Mutations in a minibinder directed at a Barnesiella DUF4286 protein

A phenylalanine on a β-strand of the target marked the binding site, where side chains from two binder helices converged on its ring. The target was a DUF4286 domain-containing protein from Barnesiella, possibly a single domain of it, and the binder was a helical miniprotein of 83 residues. All structures and binding effects described here were computed rather than measured, and they may be mistaken.

Target sequence: MIIFNTTYHADNARKDEFIDWLKESYIPTVVEHGLLREPQLTRIFADNEDEGTSLSLQFKSPDTESLERWHEECGEALLAEMQKRFGDQVLGFSTLLEVIDL

Starting binder sequence: DSESPRKKLKSLFYEIFRQQLKLLREAKENGNKEELIQDLKDLMQKAMEILAELVKDGDSEYVDAFKSQMENNEEFVDRVLNQ

Predicted complex (target, then binder):
Amino acid sequence: MIIFNTTYHADNARKDEFIDWLKESYIPTVVEHGLLREPQLTRIFADNEDEGTSLSLQFKSPDTESLERWHEECGEALLAEMQKRFGDQVLGFSTLLEVIDL
Amino acid sequence: DSESPRKKLKSLFYEIFRQQLKLLREAKENGNKEELIQDLKDLMQKAMEILAELVKDGDSEYVDAFKSQMENNEEFVDRVLNQ
């Protein structure tokens, strides 16, 4: 079980639109595709002034093969649409986490 | 004209993601991990250099956002590196 986490940073001018697009288009598209599940969208706390907004978007993937297939079948198109809509006002850094059974 | 630092960083973040997927696949398939680890370290170093340039240009908000995430991912890289 892998957590696919992406940390996004959005300029203040676009943050509300970006959050709405994630909720209304990105996440539903990923869930409908069916390989990734259990979406979680969170805002990351910051100490400084609002120079922008940082978010964490997480999904669970059963394995690396599912995540690779999701990337090819779904993820690339979503990234292209994100670039078209937001350009360089949104950046994302992805991390892969292994779920350790408790 | 050259690409903006943000655009270069975006490309590096994407390539880091792809290399992480390759590393997980090779580790699972008992493949050779050492070249993939070195490639990932090189990409991370390039990304950190661009983050430093952004600070010098006054665009520090992106540094704060991603520096901790790259540092938090350090355990993953170190774990794979030390095997």
């Amino acid at each position: 079980m892998i957590i696919f986490n992406t940390t996004y940073h959005a300029d203040n001018a676009r943050k509300d639109e970006f959050i709405d697009w994630l909720k209304e288009s990105y996440i539903p598209t990923v869930v409908e595709h069916g390989l990734l599940r259990e979406p979680q969208l969170t805002r990351i706390f910051a100490d400084n002034e609002d120079e922008g907004t940082s978010l964490s978007l997480q999904f669970k993937s059963p394995d690396t093969e599912s995540l690779e297939r999701w990337h090819e079948e779904c993820g690339e198109a979503l990234l292209a649409e994100m670039q078209k809509r937001f350009g360089d006002q949104v950046l994302g850094f992805s991390t892969l986490l292994e779920v350790i059974d408790l | 004209d050259s690409e903006s630092p943000r655009k270069k960083l975006k490309s590096l973040f994407y390539e880091i993601f792809r290399q992480q997927l390759k590393l997980l696949r090779e580790a699972k398939e008992n493949g050779n991990k050492e070249e993939l680890i070195q490639d990932l370290k090189d990409l991370m170093q390039k990304a950190m250099e661009i983050l430093a340039e952004l600070v010098k240009d006054g665009d520090s908000e992106y540094v704060d956002a991603f520096k901790s995430q790259m540092e938090n991912n350090e355990e993953f890289v170190d774990r794979v590196l030390n095997q």

In the starting model, binder helix 1 lay along the target strand from Leu91 to Leu96, which included that phenylalanine, Phe93. It also reached the target's helical residues, among them Leu67, Glu68, His71 and Leu79. Binder helix 3 covered Phe93 and the neighbouring strand at Thr7 and His9, and approached the acidic Glu51. Each mutant was made from the running best, initially the starting design, and compared with it.

Phe66Met, in binder helix 3, was predicted to impair binding. The phenylalanine had spanned target Thr7, His9, Leu91, Gly92 and Phe93, whereas methionine reached only Thr7 and Phe93. Binder Glu61 also lost its hydrogen bond to His9. A broad, flat ring probably covered these adjacent strands better than a narrow, flexible chain, and Phe66 was retained.

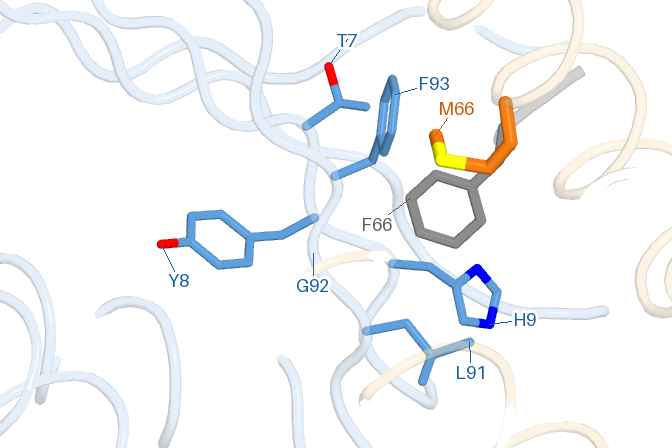
Phe66Met beside target Thr7, His9, Leu91 and Phe93, with the old side chain gray, the new one orange and target residues blue. Only one of the repeated predictions is pictured each time, with dashes for its possible hydrogen bonds; a bond that most other predictions lack is treated as absent in the text.

Met44Arg, in binder helix 2, left predicted affinity about the same. Methionine had only grazed target Phe93, and arginine made no lasting contact. Binder Gln20 and Leu24 lost contact with target Leu96 while binder Phe76 gained it. The position appeared peripheral enough to accept a charge, but the mutation was not kept.

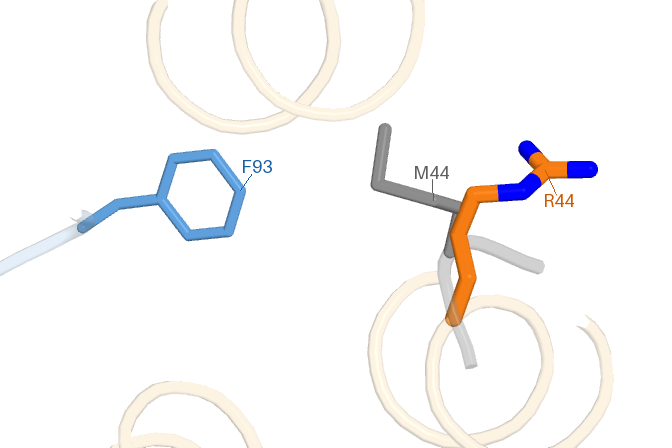
Met44Arg shown with target Phe93.

With Glu61Asp, in helix 3, predicted binding was essentially unchanged. The shorter side chain gave up a hydrogen bond to target His9, still rested against that residue and Asn48, and hydrogen-bonded to the backbone of Glu51 and Gly52. Both acids placed a negative charge near target Glu51, which may explain why exchanging them mattered little. The running best stayed as it was.

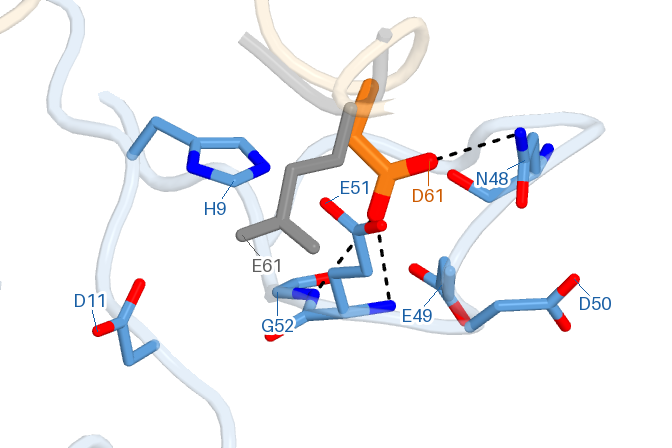
Glu61Asp among target His9, Asp11, Asn48, Glu51 and Gly52.

Lys28Asp, in helix 1, was predicted to improve binding. Neither residue made a sustained contact with the target. Elsewhere, binder Glu61 moved away from the like charge of target Asp11 and gained a hydrogen bond to the Gly52 backbone, while binder Asn73 left target Thr95. These distant shifts did not clearly explain the gain. The mutant became the running best.

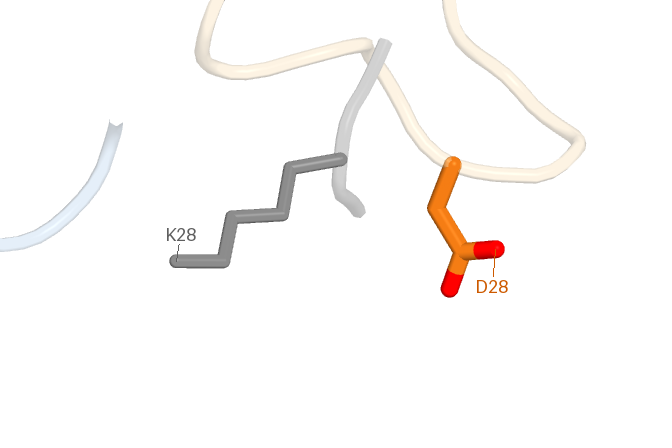
Lys28Asp, with the old binder laid onto the new pose and no target residue close enough to be drawn.

For Met70Gln, in helix 3, predicted binding was much weaker, and the complex could not be modelled with confidence. Methionine had lain against target Phe93. Glutamine is similar in length but ends in a polar amide, which is costly to bury without hydrogen-bond partners. The result suggested a need for a nonpolar side chain beside the ring, although the new contacts could not be assessed. Met70 was retained.

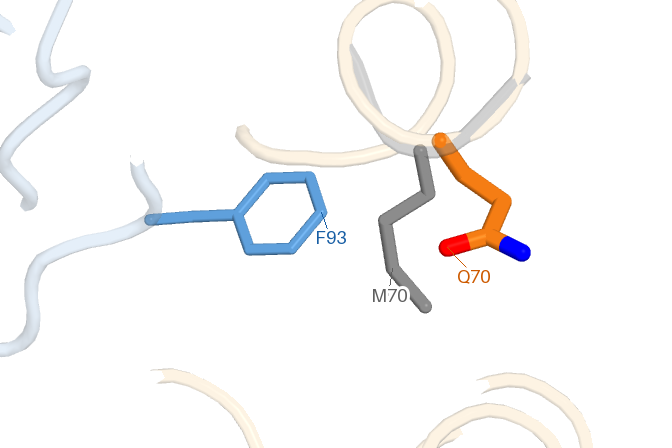
Met70Gln next to target Phe93.

The Glu61Lys mutant was predicted to bind more tightly. In the running best, the glutamate had touched target Asn48, Glu49 and Glu51 and hydrogen-bonded to His9 and the backbone of Glu51 and Gly52. Lysine simply lay against His9 and Glu51, without those hydrogen bonds or a salt bridge. Relief of repulsion from this acidic patch was the likely benefit, consistent with the lack of gain from aspartate. Lys61 joined Asp28 in the running best.

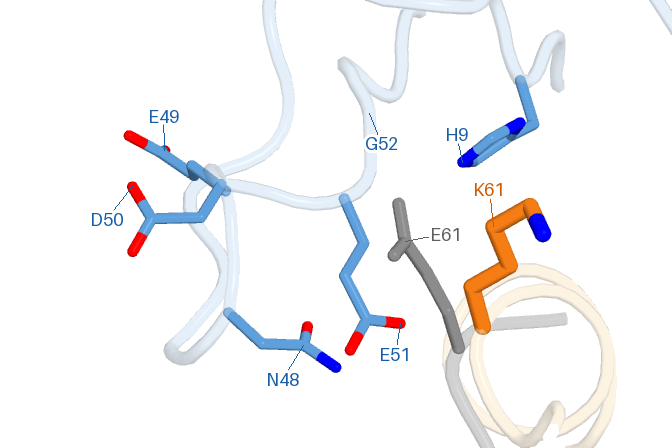
Glu61Lys beside target His9 and the segment from Asn48 to Gly52.

Gln69Glu, in helix 3, made no appreciable difference to predicted affinity. Glutamine and glutamate both rested on target Phe93, and no other contact changed. The two have nearly the same shape, and in this background the added charge appeared to be tolerated. The mutation was not carried forward.

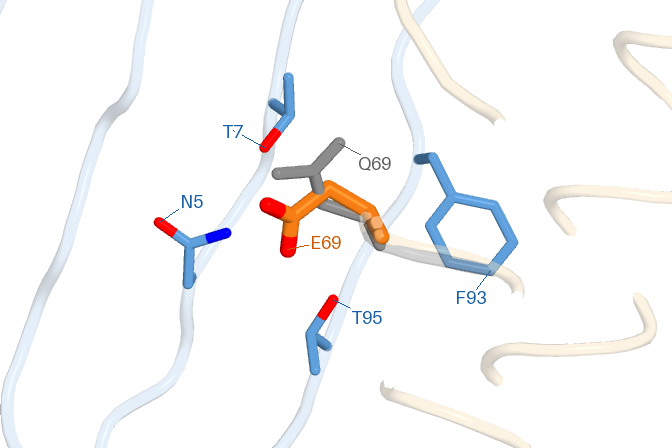
Gln69Glu with target Asn5, Thr7, Phe93 and Thr95.

Phe13Gln, in helix 1, was predicted to impair binding severely and left no reliable model of the complex. The phenylalanine had covered target Gly92 and Phe93. Because glycine has no side chain, it leaves room for a ring to lie close against the strand. Glutamine presumably could not supply that flat, nonpolar surface, and Phe13 stayed.

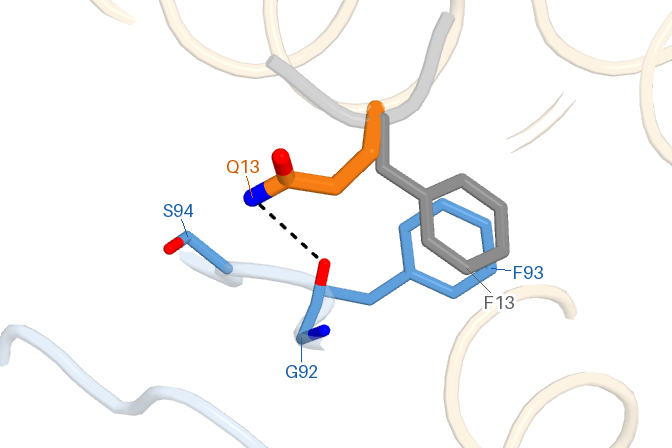
Phe13Gln over target Gly92, Phe93 and Ser94.

Predicted affinity was lower for Leu21Phe, further along helix 1. Both side chains touched Leu67 and Glu68 on a target helix, so the contacts did not explain the loss. The larger, more rigid ring may have fitted less well between the helices while reaching no new partner. Leu21 was retained.

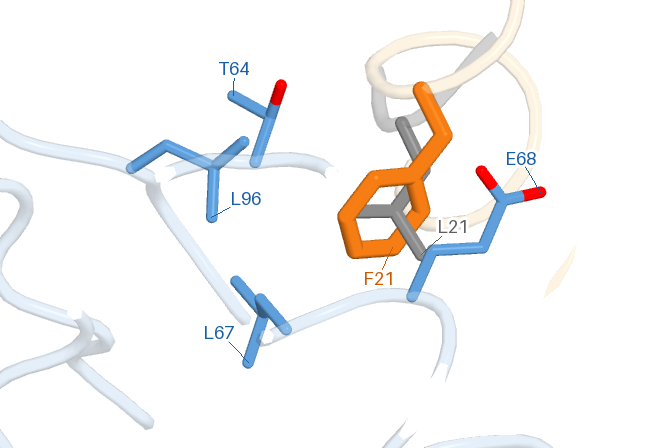
Leu21Phe facing target Thr64, Leu67, Glu68 and Leu96.

Leu9Trp, in helix 1, left predicted binding much as it was. Tryptophan kept the leucine's contact with target Leu91, extended to Phe93 and hydrogen-bonded to the Gly92 backbone. Meanwhile, binder Lys10 traded its hydrogen bonds to target Gln83, Gly87 and Val90 for a salt bridge with Asp88. The gains and losses may have cancelled, and the mutation was not adopted.

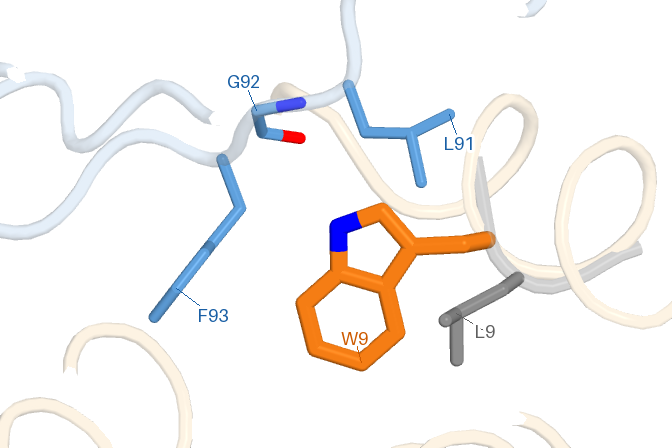
Leu9Trp against target Leu91, Gly92 and Phe93.

Lys7Tyr, also in helix 1, had little effect on predicted affinity. Lysine had been only marginally in contact with target Asp88, and tyrosine found no stable partner. Binder Phe66 lost a contact with target Tyr8. An aromatic ring apparently offered nothing at this edge of the interface, and the running best was unchanged.

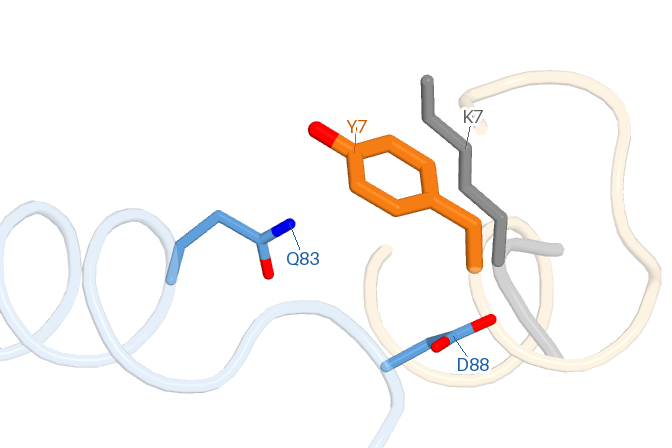
Lys7Tyr near target Gln83 and Asp88.

The Ala65His mutant, altered in helix 3, was predicted to bind far more weakly. Alanine had sat against target His9, whereas histidine lost that contact and hydrogen-bonded to Ser54. Binder Lys61 and Gln69 also gained hydrogen bonds, but Met44 lost contact with target Phe93 and Phe66 with Tyr8. The larger side chain probably disturbed a close approach of the helix to the sheet, at a cost that the new bonds did not repay. Ala65 was kept.

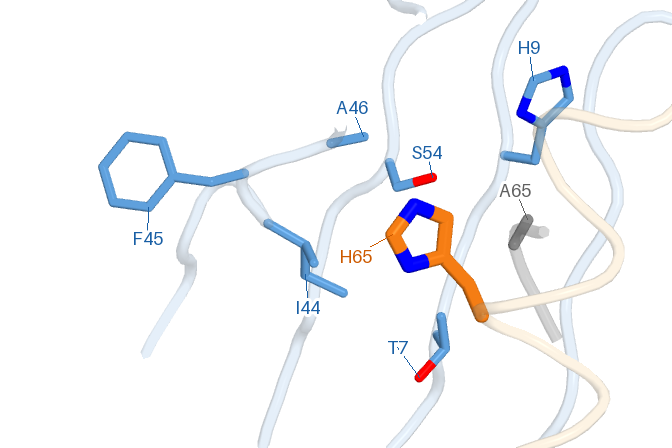
Ala65His with target Thr7, His9, Ala46 and Ser54.

With Phe13Met, predicted affinity was much lower, and the binder's placement on the target was uncertain. Methionine retained nonpolar character at the position that had covered target Gly92 and Phe93, yet it fared as poorly as glutamine. Together, the two mutants suggested that the size and flat shape of the ring mattered as well as its hydrophobicity. Phe13 again remained.

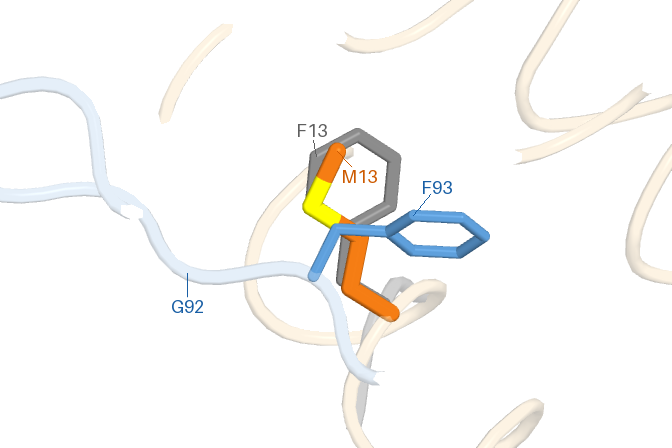
Phe13Met over target Gly92 and Phe93.

Predicted binding was stronger for Glu3Arg, in the loop at the binder's N-terminus. Neither residue held a contact with the target, and the only change was that binder Asn73 left target Phe93, so the contacts gave no explanation. A long-range attraction to the acidic target was possible, although the earlier gain from Lys28Asp argued against a simple rule of net charge. Arg3 was carried forward with Asp28 and Lys61.

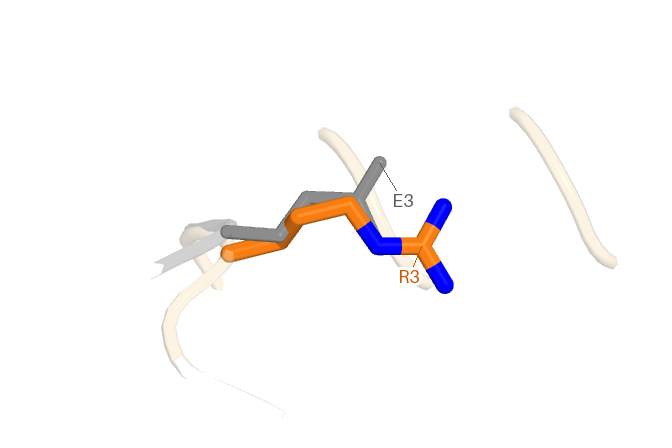
Glu3Arg, with no target residue near enough to be drawn.

Tyr62Asn, in helix 3, gave a much lower predicted affinity. Tyrosine had bridged target His9 and Leu91. Asparagine still touched His9 and hydrogen-bonded to the Gly52 backbone, but did not reach Leu91. Binder Leu9 also lost contact with Leu91, Lys61 with His9, and Arg25 its packing against Glu68. The aromatic ring probably helped seat both helices on the target, and Tyr62 was retained.

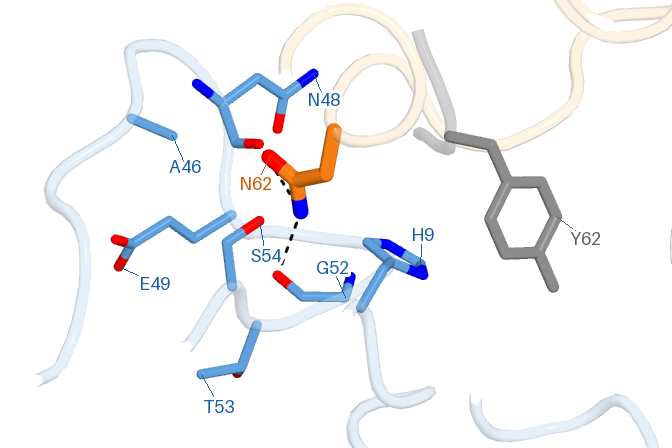
Tyr62Asn near target His9, Asn48, Gly52 and Ser54, with the old binder laid onto the new pose.

Tyr14Pro, in helix 1, was predicted to improve binding. Tyrosine had hydrogen-bonded to target His71 and touched both His71 and Leu79, whereas proline touched only Leu79. Binder Arg6 gained a salt bridge to target Asp88, and Lys10 exchanged its earlier hydrogen bonds for one from its backbone to Gln83. Proline usually disrupts helices, but here a slight bend or the loss of bulk may have let the start of the helix settle differently. The mutant became the running best.

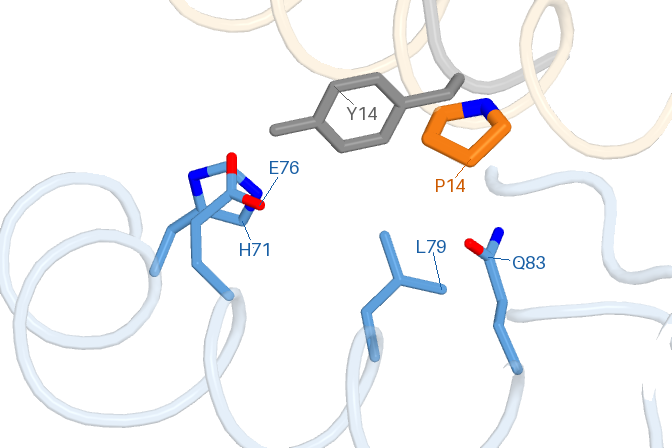
Tyr14Pro facing target His71, Glu76, Leu79 and Gln83.

Gln69Glu, now in the background containing Arg3 and Pro14, was predicted to impair binding greatly. Glutamate kept the contact with target Phe93 and added one with Thr7. However, salt bridges from binder Arg6 to target Asp88 and from binder Arg18 to target Glu76 were lost, although binder Asp59 moved away from the like charge of Glu51. The same mutation had been neutral earlier, so its cost seemed to depend on the surrounding sequence and pose, for reasons that the local contacts did not reveal. Gln69 was kept.

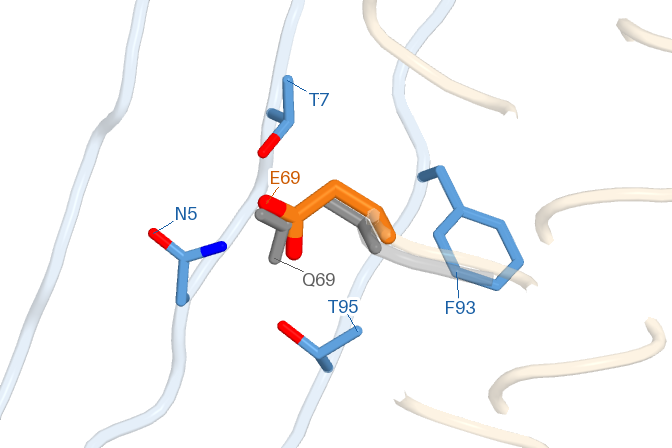
Gln69Glu in the Pro14 background, with target Asn5, Thr7, Phe93 and Thr95.

For Lys10Gln, in helix 1, predicted binding was about the same. Glutamine preserved the backbone hydrogen bond to target Gln83 and the packing against Gln83, Asp88 and Leu91, and it hydrogen-bonded to the Gly87 backbone. Binder Lys7 came into contact with Asp88. The positive charge at position 10 therefore appeared dispensable, but the mutation was not adopted.

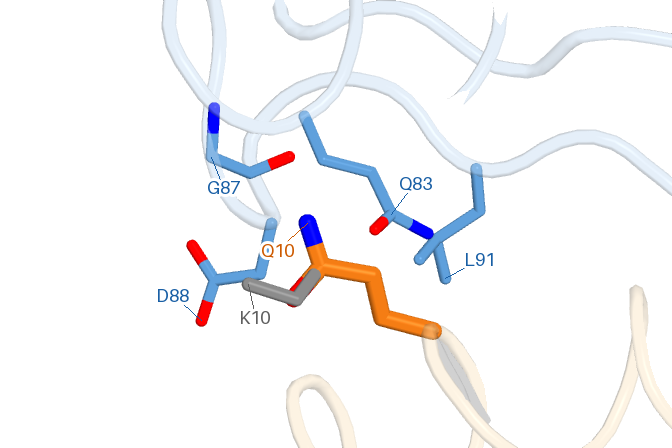
Lys10Gln among target Gln83, Gly87, Asp88 and Leu91.

The best design overall was Glu3Arg + Lys28Asp + Tyr14Pro + Glu61Lys. It was predicted to bind much more tightly than the starting design, and its interface was modelled with confidence.

Final binder sequence: DSRSPRKKLKSLFPEIFRQQLKLLREADENGNKEELIQDLKDLMQKAMEILAELVKDGDSKYVDAFKSQMENNEEFVDRVLNQ

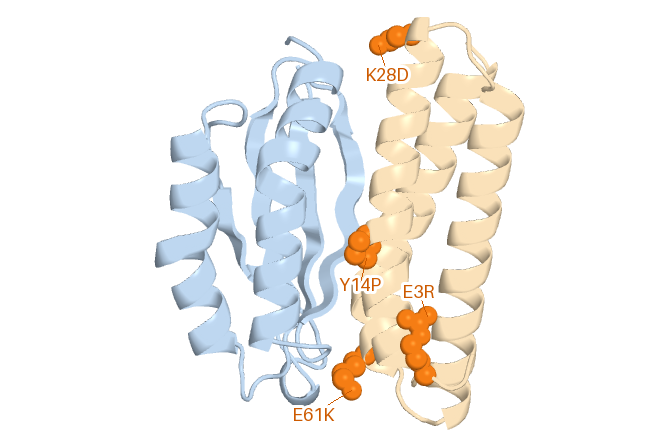
The final complex, with the target pale blue, the binder pale orange and the side chains that differ from the start as orange spheres.

Taken together, the predictions favored a largely nonpolar cover over the target's strands, centred on Phe93. On the binder, this meant aromatic rings at position 13 over Gly92 and Phe93, at 62 between His9 and Leu91, and at 66 across both strands. It also meant a nonpolar methionine at 70, a small residue at 65 against His9, and leucine in preference to phenylalanine at 21. Binder Phe17 and the salt bridges from Arg6, Arg18 and Arg25 to the target's acidic residues also formed part of the modelled interface, but were not tested by mutation.

At the margins, the predictions favored lysine over an acid at binder position 61, near target Glu51, and proline over tyrosine at 14, against Leu79. Neutral glutamine was the safer choice at 69. Arg3 and Asp28 were favored without any direct contact, while positions 7, 9, 10 and 44 tolerated the substitutions tried. The changes to avoid, on these predictions, were replacing the central rings with smaller or flexible side chains, making position 70 polar and adding bulk at 65 or 21. New hydrogen bonds did not make up for lost packing at 62 or 65.